The binder covers a mixed surface on a bacterial large polyvalent protein associated domain-containing protein, where charged side chains rise from strands beside loops and short helical stretches bearing aromatic and aliphatic groups. All structures and outcomes described here are computed predictions, and none has been tested experimentally.

The target sequence is: MTQEISMGVQAQIAEIVQQFNETAFRYSMCRYVPRFEGAYLYLDRHDQGRVDPIVRLRWTGDMAGWECEIFRYSSERYESGESLFPESALIDGTVEGAMQAGLQAYPI

The starting design, a 75-residue minibinder, is: MSKKERLLELVNSEEFVSKFEKYPFMHESIVEIVEEGDISESQLKFITNVFDFRMRQSDDDEIQKLYDKFISILN

Structure prediction before any mutation:
Amino acid sequence: MTQEISMGVQAQIAEIVQQFNETAFRYSMCRYVPRFEGAYLYLDRHDQGRVDPIVRLRWTGDMAGWECEIFRYSSERYESGESLFPESALIDGTVEGAMQAGLQAYPI
Amino acid sequence: MSKKERLLELVNSEEFVSKFEKYPFMHESIVEIVEEGDISESQLKFITNVFDFRMRQSDDDEIQKLYDKFISILN
Repeated sequence: MTQEISMGVQAQIAEIVQQFNETAFRYSMCRYVPRFEGAYLYLDRHDQGRVDPIVRLRWTGDMAGWECEIFRYSSERYESGESLFPESALIDGTVEGAMQAGLQAYPI
Repeated sequence: MSKKERLLELVNSEEFVSKFEKYPFMHESIVEIVEEGDISESQLKFITNVFDFRMRQSDDDEIQKLYDKFISILN
């Protein structure tokens, strides 16, 4: 009984991600590509066929309440963004904040 | 010295740390991977990508030398 991400929310996320890709990645071959699995939004970084896990977010029912996890290559697991970056203003429950935190953790 | 100990000495050296001082999360990730001891294919790919990123940002030959030394010790 997982709380699934609605099609309406998915459409909002697609627009948010597109706008981020057109600004932060404007002069890059990289882009985030959203992938939805149950209550999870995965934001992988794509670069000409390479796919790197960066962040995932758990839907809690609120567009400002996403729980952010960052992929940690040492453990090969997604780990709590708040635990990894406890003083970060970027991890604020939004998709935009999570994408910025992902870029700060793994710059291009 | 063991392979692991040589890699740890390299990644914690002043020259290595100075090249990654603005990227503490990436540097910490590399140190942790080396500490685990069995570097997986995906972990080595990640390490290689981190060096490639730093080399693209900088025309600093020392970054390439550090990568070559890392690979030499690993092999």

The binder meets the target mainly through its third and fourth helices. Its Tyr23, Phe25, Met26, Phe46 and Phe53 lie across a largely nonpolar patch formed by target Tyr73, Leu84, Phe85 and Ala105 to Ile108. Binder Glu28, Glu32, Ser40 and Gln43 make polar contacts along the target segment from Arg72 to Glu76. Each candidate is built from, and compared with, the current lead, which at first is the starting design.

The first candidate carries Asn49Arg in helix 4, where the asparagine hydrogen-bonds to target Arg50. The mutation is predicted to be beneficial, and the candidate becomes the current lead. The arginine lies against target Arg50 and Asp52 and forms a salt bridge with the aspartate. That pairing probably outweighs both the nearby positive charge and the loss of the contacts from binder Glu28 to target Arg72 and binder Met26 to target Tyr106.

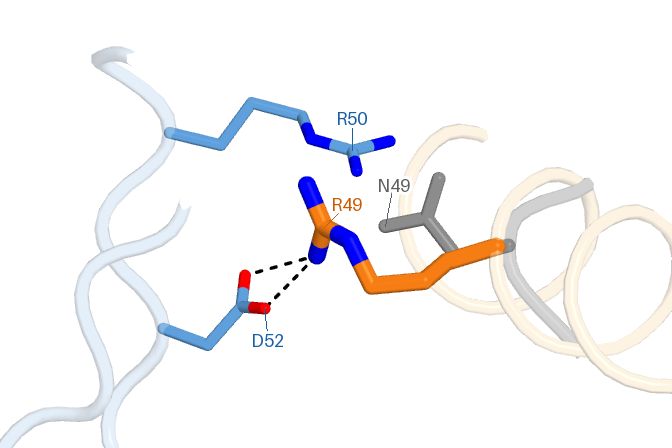
Asn49Arg beside target Arg50 and Asp52, with the old side chain gray, the new one orange and target residues blue. The close-ups each come from a single predicted structure, whose polar contacts are dashed; some don't hold up in repeat predictions, and the text doesn't count them.

The next candidate combines Met26Lys, Glu32Lys, Asp38Glu and Arg49Phe. Met26 rests on target Pro107, Glu32 pairs with target Arg72 and hydrogen-bonds to Ser74, and Arg49 holds its new salt bridge, while Asp38, in a loop, has no stable partner. Predicted affinity decreases sharply, and no binding mode can be assigned with confidence. Removing the charge partners of target Arg72 and Asp52 together is a plausible cause.

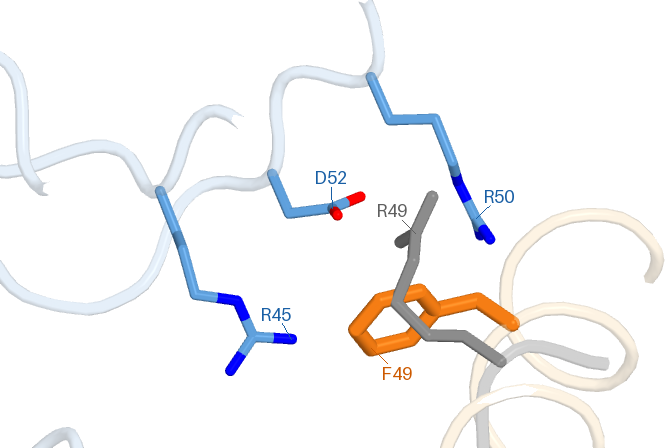
Arg49Phe with target Arg45, Arg50 and Asp52.

Glu32Asp, Glu36Asp and Gln43Asn each shorten a side chain by one methylene. Glu32 reaches target Arg72 and Ser74, Glu36 only grazes that serine, and Gln43 hydrogen-bonds to the backbone of target Tyr73 and Ser74. The set is expected to hurt badly, and it leaves the binder's placement uncertain. Hydrogen bonds tolerate little change in distance, so the same functional groups may simply fall short.

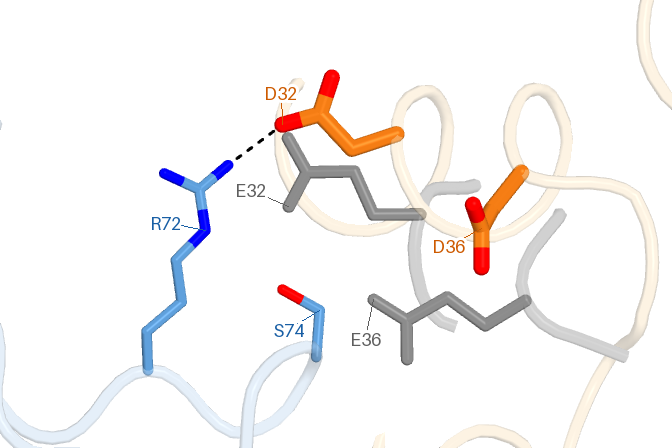
Glu32Asp and Glu36Asp near target Arg72 and Ser74.

Phe25Val, Glu36Arg, Ser42Glu and Arg49Ala alter both interface helices. In the current lead, Phe25 lies on target Phe85, Ala105 and Tyr106, Glu36 skims target Ser74, Ser42 hydrogen-bonds to target Glu76, and Arg49 pairs with target Asp52. This candidate is predicted to be strongly deleterious and yields no reliable complex. Lost aromatic surface, a lost salt bridge and an acid placed beside target Glu76 could all contribute.

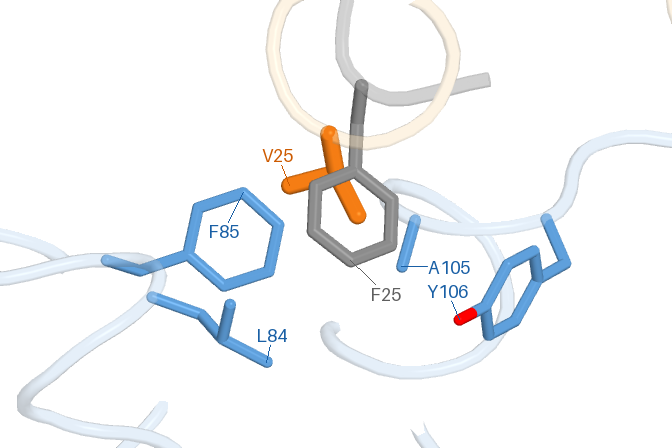
Phe25Val among target Leu84, Phe85, Ala105 and Tyr106.

Phe25Tyr and Phe46Tyr add hydroxyls to rings that both touch target Tyr106, with Phe46 also resting on target Tyr73. They come with Glu32Lys, opposite target Arg72, and Arg56Lys, at a marginal contact with target Ile108. A large decrease in predicted affinity follows, with no well-defined arrangement of the two chains. Burying hydroxyls can be costly, but the charge reversal prevents a separate judgment of either tyrosine.

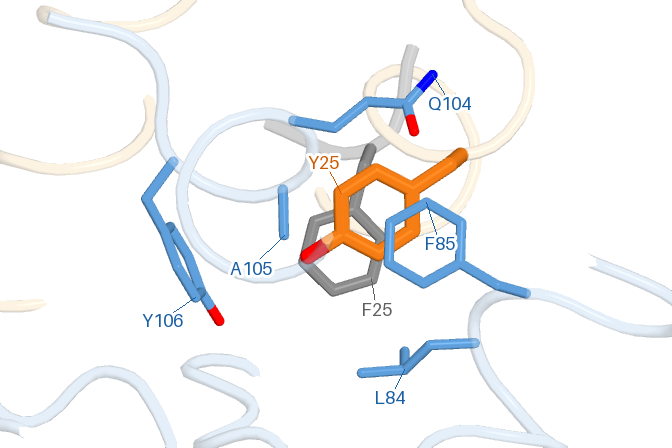
Phe25Tyr with target Leu84, Phe85, Gln104, Ala105 and Tyr106.

Another candidate introduces Glu32Tyr, Ile33Gln and Ser42Trp. The old residues line one stretch of the target, Glu32 meeting its Arg72 and Ser74, Ile33 its Tyr73 and Ser74, and Ser42 its Glu76. The mutations are expected to hurt greatly, and the binder cannot be positioned reliably. Bulky rings in place of polar partners, and an amide in place of hydrocarbon, probably match this stretch poorly.

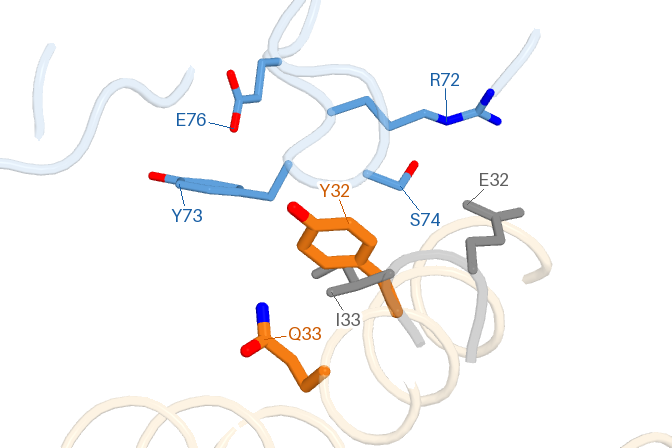
Glu32Tyr and Ile33Gln facing target Arg72, Tyr73, Ser74 and Glu76.

Ser29Thr, Glu36Leu and Asp52Tyr change residues that make only glancing contact: Ser29 and Glu36 in helix 3 with target Ser74, and the binder's own Asp52 in helix 4 with target Arg50. Predicted affinity increases, and all three pass into the current lead. Thr29 now sits against target Tyr73, whereas Leu36 stays marginal and Tyr52 finds no lasting partner. The added methyl of threonine may fill a small gap, although its effect is not isolated.

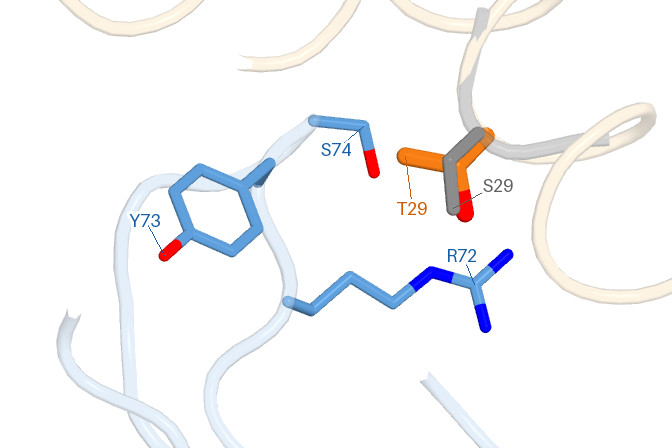
Ser29Thr beside target Arg72, Tyr73 and Ser74.

Asp61Glu lengthens an acid in helix 5 that has no steady contact with the target. It is predicted to be neutral and is not retained. The glutamate is equally unengaged, which fits a conservative change away from the interface.

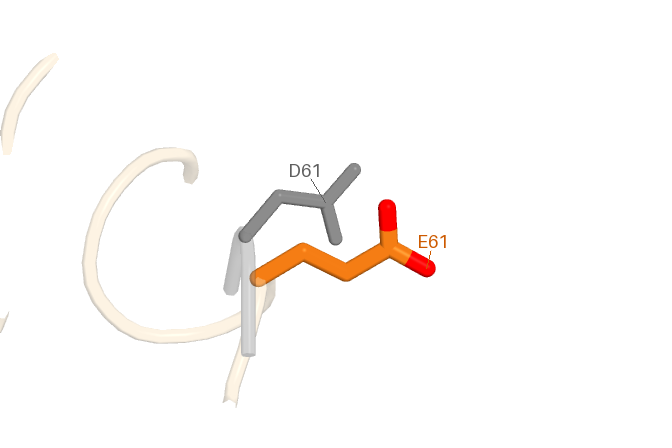
Asp61Glu, with no target residue near enough to be drawn.

Ser40Thr, Gln43Leu and Phe53Trp are tried together. The loop residue Ser40 hydrogen-bonds to target Glu76, Gln43 binds the target backbone at Tyr73 and Ser74, and Phe53 covers target Pro107 and Ile108. The combination is predicted to be highly deleterious. Thr40 loses its partner, Leu43 still touches target Glu76 but cannot make the backbone bonds, and Trp53 meets target Asp52 and Ile108. Binder Ile33 also leaves target Tyr73. New nonpolar contacts from binder Met26 and Gln57 apparently do not repay the lost hydrogen bonds.

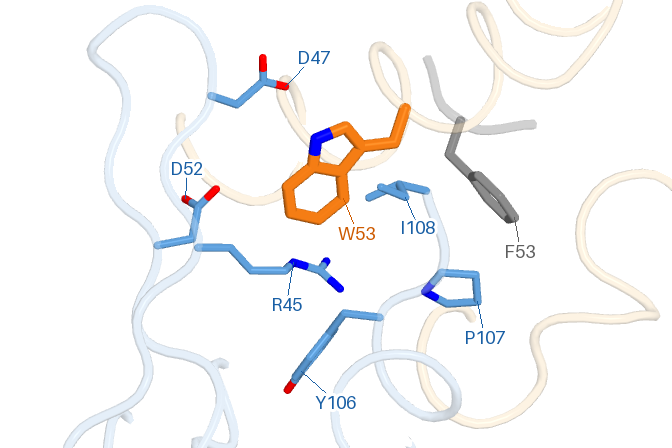
Phe53Trp with target Arg45, Asp47, Asp52 and Tyr106 to Ile108.

The following candidate contains Phe25Lys, Gln43Ala, Arg49Phe and Arg56Tyr. On the target, the old side chains respectively occupy the patch around Phe85, bind the backbone at Tyr73 and Ser74, pair with Asp52 and brush Ile108. Predicted affinity falls steeply, and no trustworthy binding geometry emerges. A charge on the nonpolar patch and the removal of polar anchors are both likely liabilities.

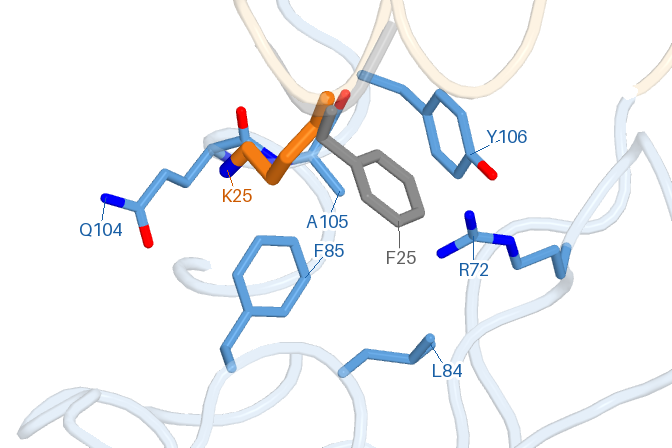
Phe25Lys, laid onto the earlier design's pose, with target Leu84, Phe85, Ala105 and Tyr106.

Phe25Leu, Glu32Asp and Phe46Asp replace the ring on the target's Phe85 patch, the partner of its Arg72, and the ring against its Tyr73 and Tyr106. Together they are expected to hurt severely. The modelled complex is too uncertain to show new contacts, but a carboxylate among aromatic rings would probably shed water with little compensation, and the other two side chains lose size or reach.

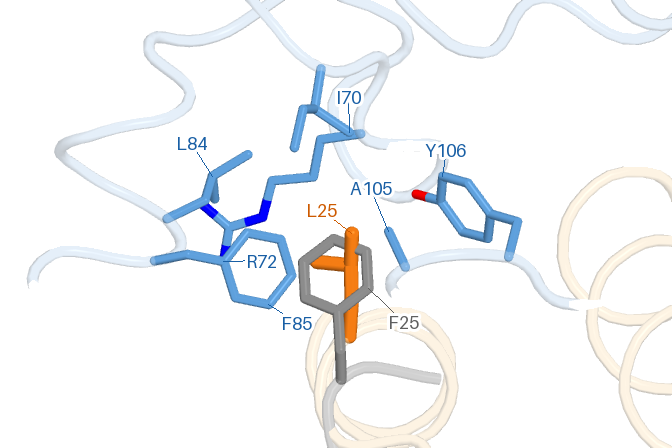
Phe25Leu with target Ile70, Arg72, Leu84, Phe85, Ala105 and Tyr106.

Phe46Arg, made alone, exchanges the ring on target Tyr73 and Tyr106 for a flexible cation. The result is a large decrease in predicted affinity. Arg46 forms a salt bridge with target Glu76 and both touches target Tyr73 and bonds to its backbone, but it abandons Tyr106. Meanwhile binder Ser40 and Gln43 lose target Glu76, and Gln43 loses its bond to target Ser74. The arginine seems to gain its polar contacts at its neighbours' expense while giving up aromatic packing.

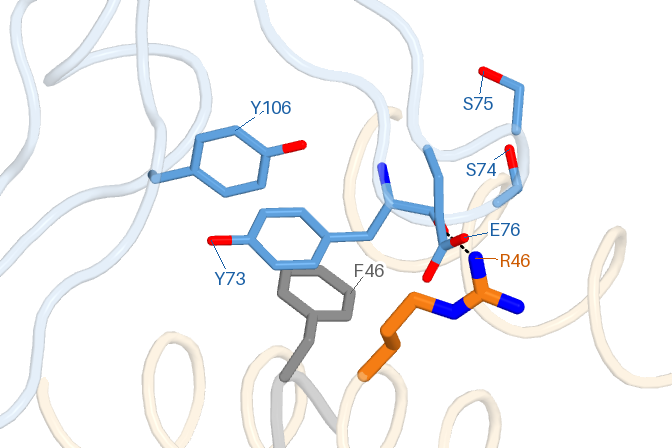
Phe46Arg beside target Tyr73 to Glu76 and Tyr106.

Glu32Arg reverses the charge of the residue that engages target Arg72 and Ser74. This single mutation is predicted to be strongly deleterious. The arginine still touches both, but the hydrogen bond is gone and like charges stand where the salt bridge was. Contact alone appears insufficient here without a complementary charge.

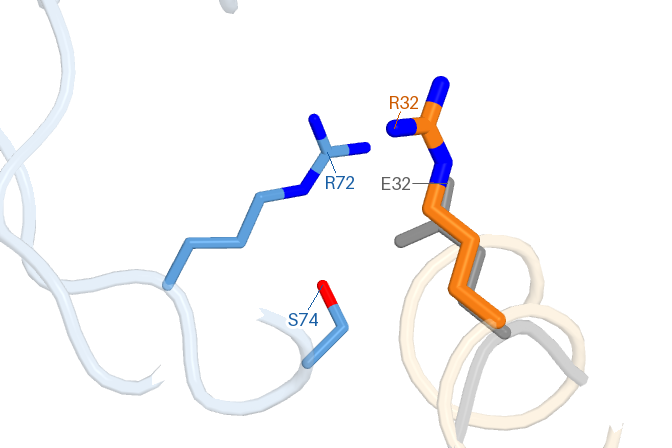
Glu32Arg opposite target Arg72 and Ser74.

Leu36Glu restores the original residue at the fringe of target Ser74. It is accompanied by Asp38Glu in the loop and by Gln64Lys and Asp68Asn in helix 5, all at positions without stable target contacts. The set is expected to help, and this candidate becomes the current lead. None of the new side chains gains a partner. Elsewhere, binder Arg49 adds a salt bridge to target Asp47, Met26 regains target Tyr106, and Phe53 leaves target Pro107. The benefit may be indirect, since contacts at the mutated sites do not explain it.

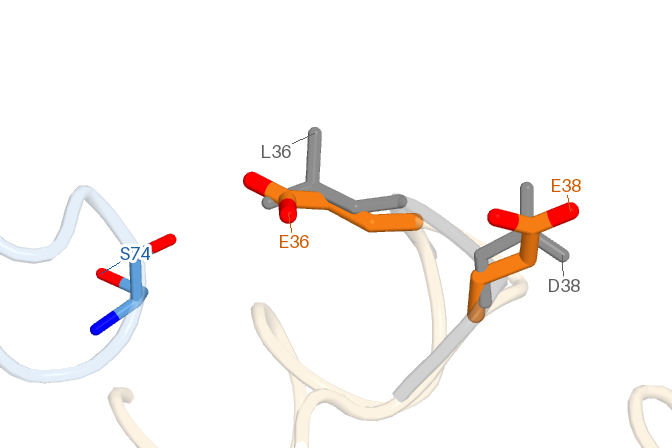
Leu36Glu and Asp38Glu, shown with target Ser74.

Phe53Ile puts a branched aliphatic group in helix 4, where the ring now spans target Cys30, Arg45 and Ile108. Predicted affinity decreases, plainly but not drastically. Ile53 keeps only target Ile108, and binder Arg54 loses its hydrogen bonds to the backbone of target Pro107 and Ile108. New links from binder Arg56 to target Asp47 and from binder Gln57 to target Ile108 seem not to make up for the ring's breadth.

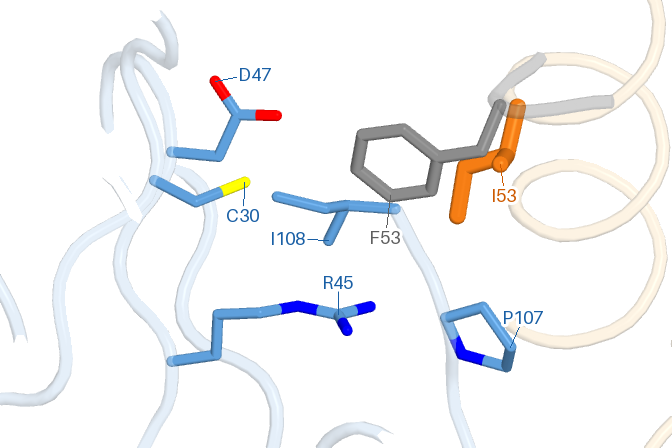
Phe53Ile among target Cys30, Arg45, Asp47, Pro107 and Ile108.

Phe53Asp replaces the same ring, this time alongside Glu32Lys, at the salt bridge to target Arg72, and Ile33Val, at the contact with target Tyr73 and Ser74. These mutations are expected to hurt a great deal. Lys32 brings a like charge near target Arg72, Val33 no longer reaches target Tyr73, and Asp53 touches only target Ile108. By analogy with Glu32Arg, the charge reversal could account for much of the loss.

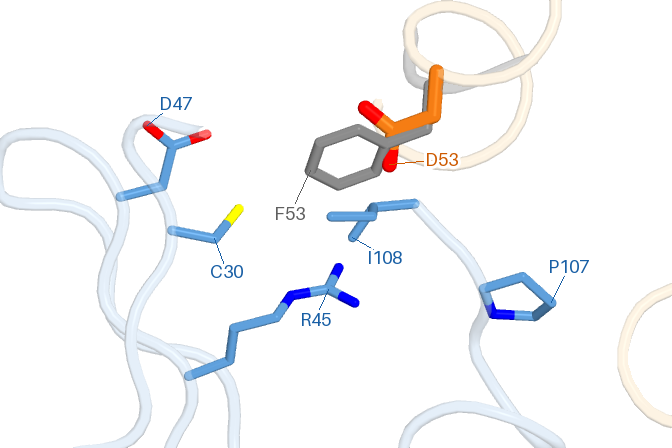
Phe53Asp with target Cys30, Arg45, Asp47, Pro107 and Ile108.

Phe25Met substitutes a flexible nonpolar chain for the ring lying on target Leu84, Phe85, Ala105 and Tyr106. Predicted affinity drops sharply. Methionine keeps the rest of the patch but misses target Tyr106, and contacts also shift farther away, at binder Arg49 and Phe53. The site probably needs the shape and rigidity of the ring as well as its hydrophobicity.

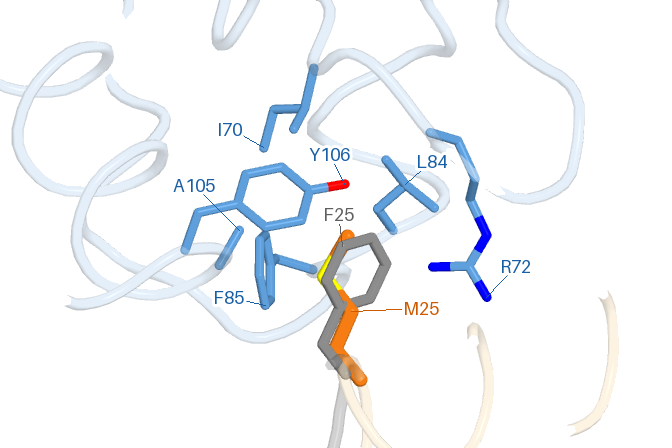
Phe25Met with target Ile70, Arg72, Leu84, Phe85, Ala105 and Tyr106.

Gln43Glu preserves the size of the side chain that binds the backbone of target Tyr73 and Ser74 and leans on target Glu76. It is predicted to be highly deleterious, and the binder has no dependable position on the target. A likely reason is that the carboxylate cannot donate hydrogen bonds as the amide does, and would put a negative charge beside target Glu76.

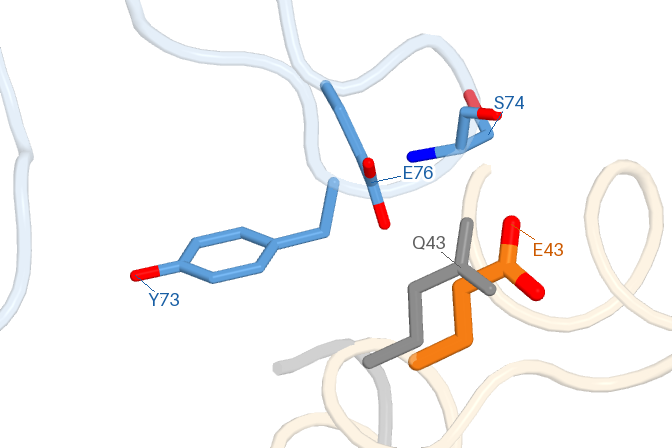
Gln43Glu beside target Tyr73, Ser74 and Glu76.

The best design overall is the lead produced by Leu36Glu, Asp38Glu, Gln64Lys and Asp68Asn. With position 36 back to glutamate, it differs from the start by Ser29Thr, Asp38Glu, Asn49Arg, Asp52Tyr, Gln64Lys and Asp68Asn. It is predicted to be far better than the starting design, and its interface is modelled with confidence.

Its sequence is: MSKKERLLELVNSEEFVSKFEKYPFMHETIVEIVEEGEISESQLKFITRVFYFRMRQSDDDEIKKLYNKFISILN

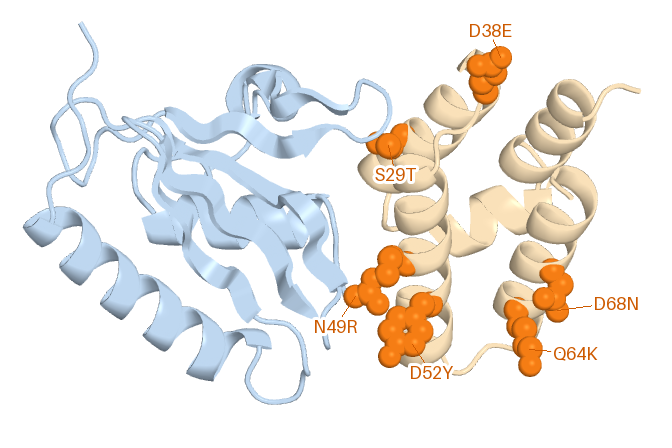
The whole final complex, with the target pale blue, the binder pale orange and side chains that differ from the start as orange spheres.

The predictions favor a binder that covers this target's nonpolar surface with aromatic rings: Phe25 on target Leu84, Phe85, Ala105 and Tyr106, Phe46 against target Tyr73 and Tyr106, and Phe53 across target Cys30, Arg45 and Ile108. Around them they favor closely matched polar groups, namely Glu32 for target Arg72 and Ser74, the amide of Gln43 for the target backbone at Tyr73 and Ser74, and Arg49 for target Asp47 and Asp52. Single mutations support each of these six choices. Evidence for Thr29 and Ile33 against target Tyr73, and for the small hydroxyls of Ser40 and Ser42 beside target Glu76, comes only from combined changes.

The predictions disfavor a positive charge at binder position 32, an acid at 43, and the nonaromatic replacements tried at 25, 46 and 53, even when these create new contacts. The favored designs leave those residues intact, reach toward the target's aspartates from position 49, and otherwise vary only at or beyond the rim of the interface.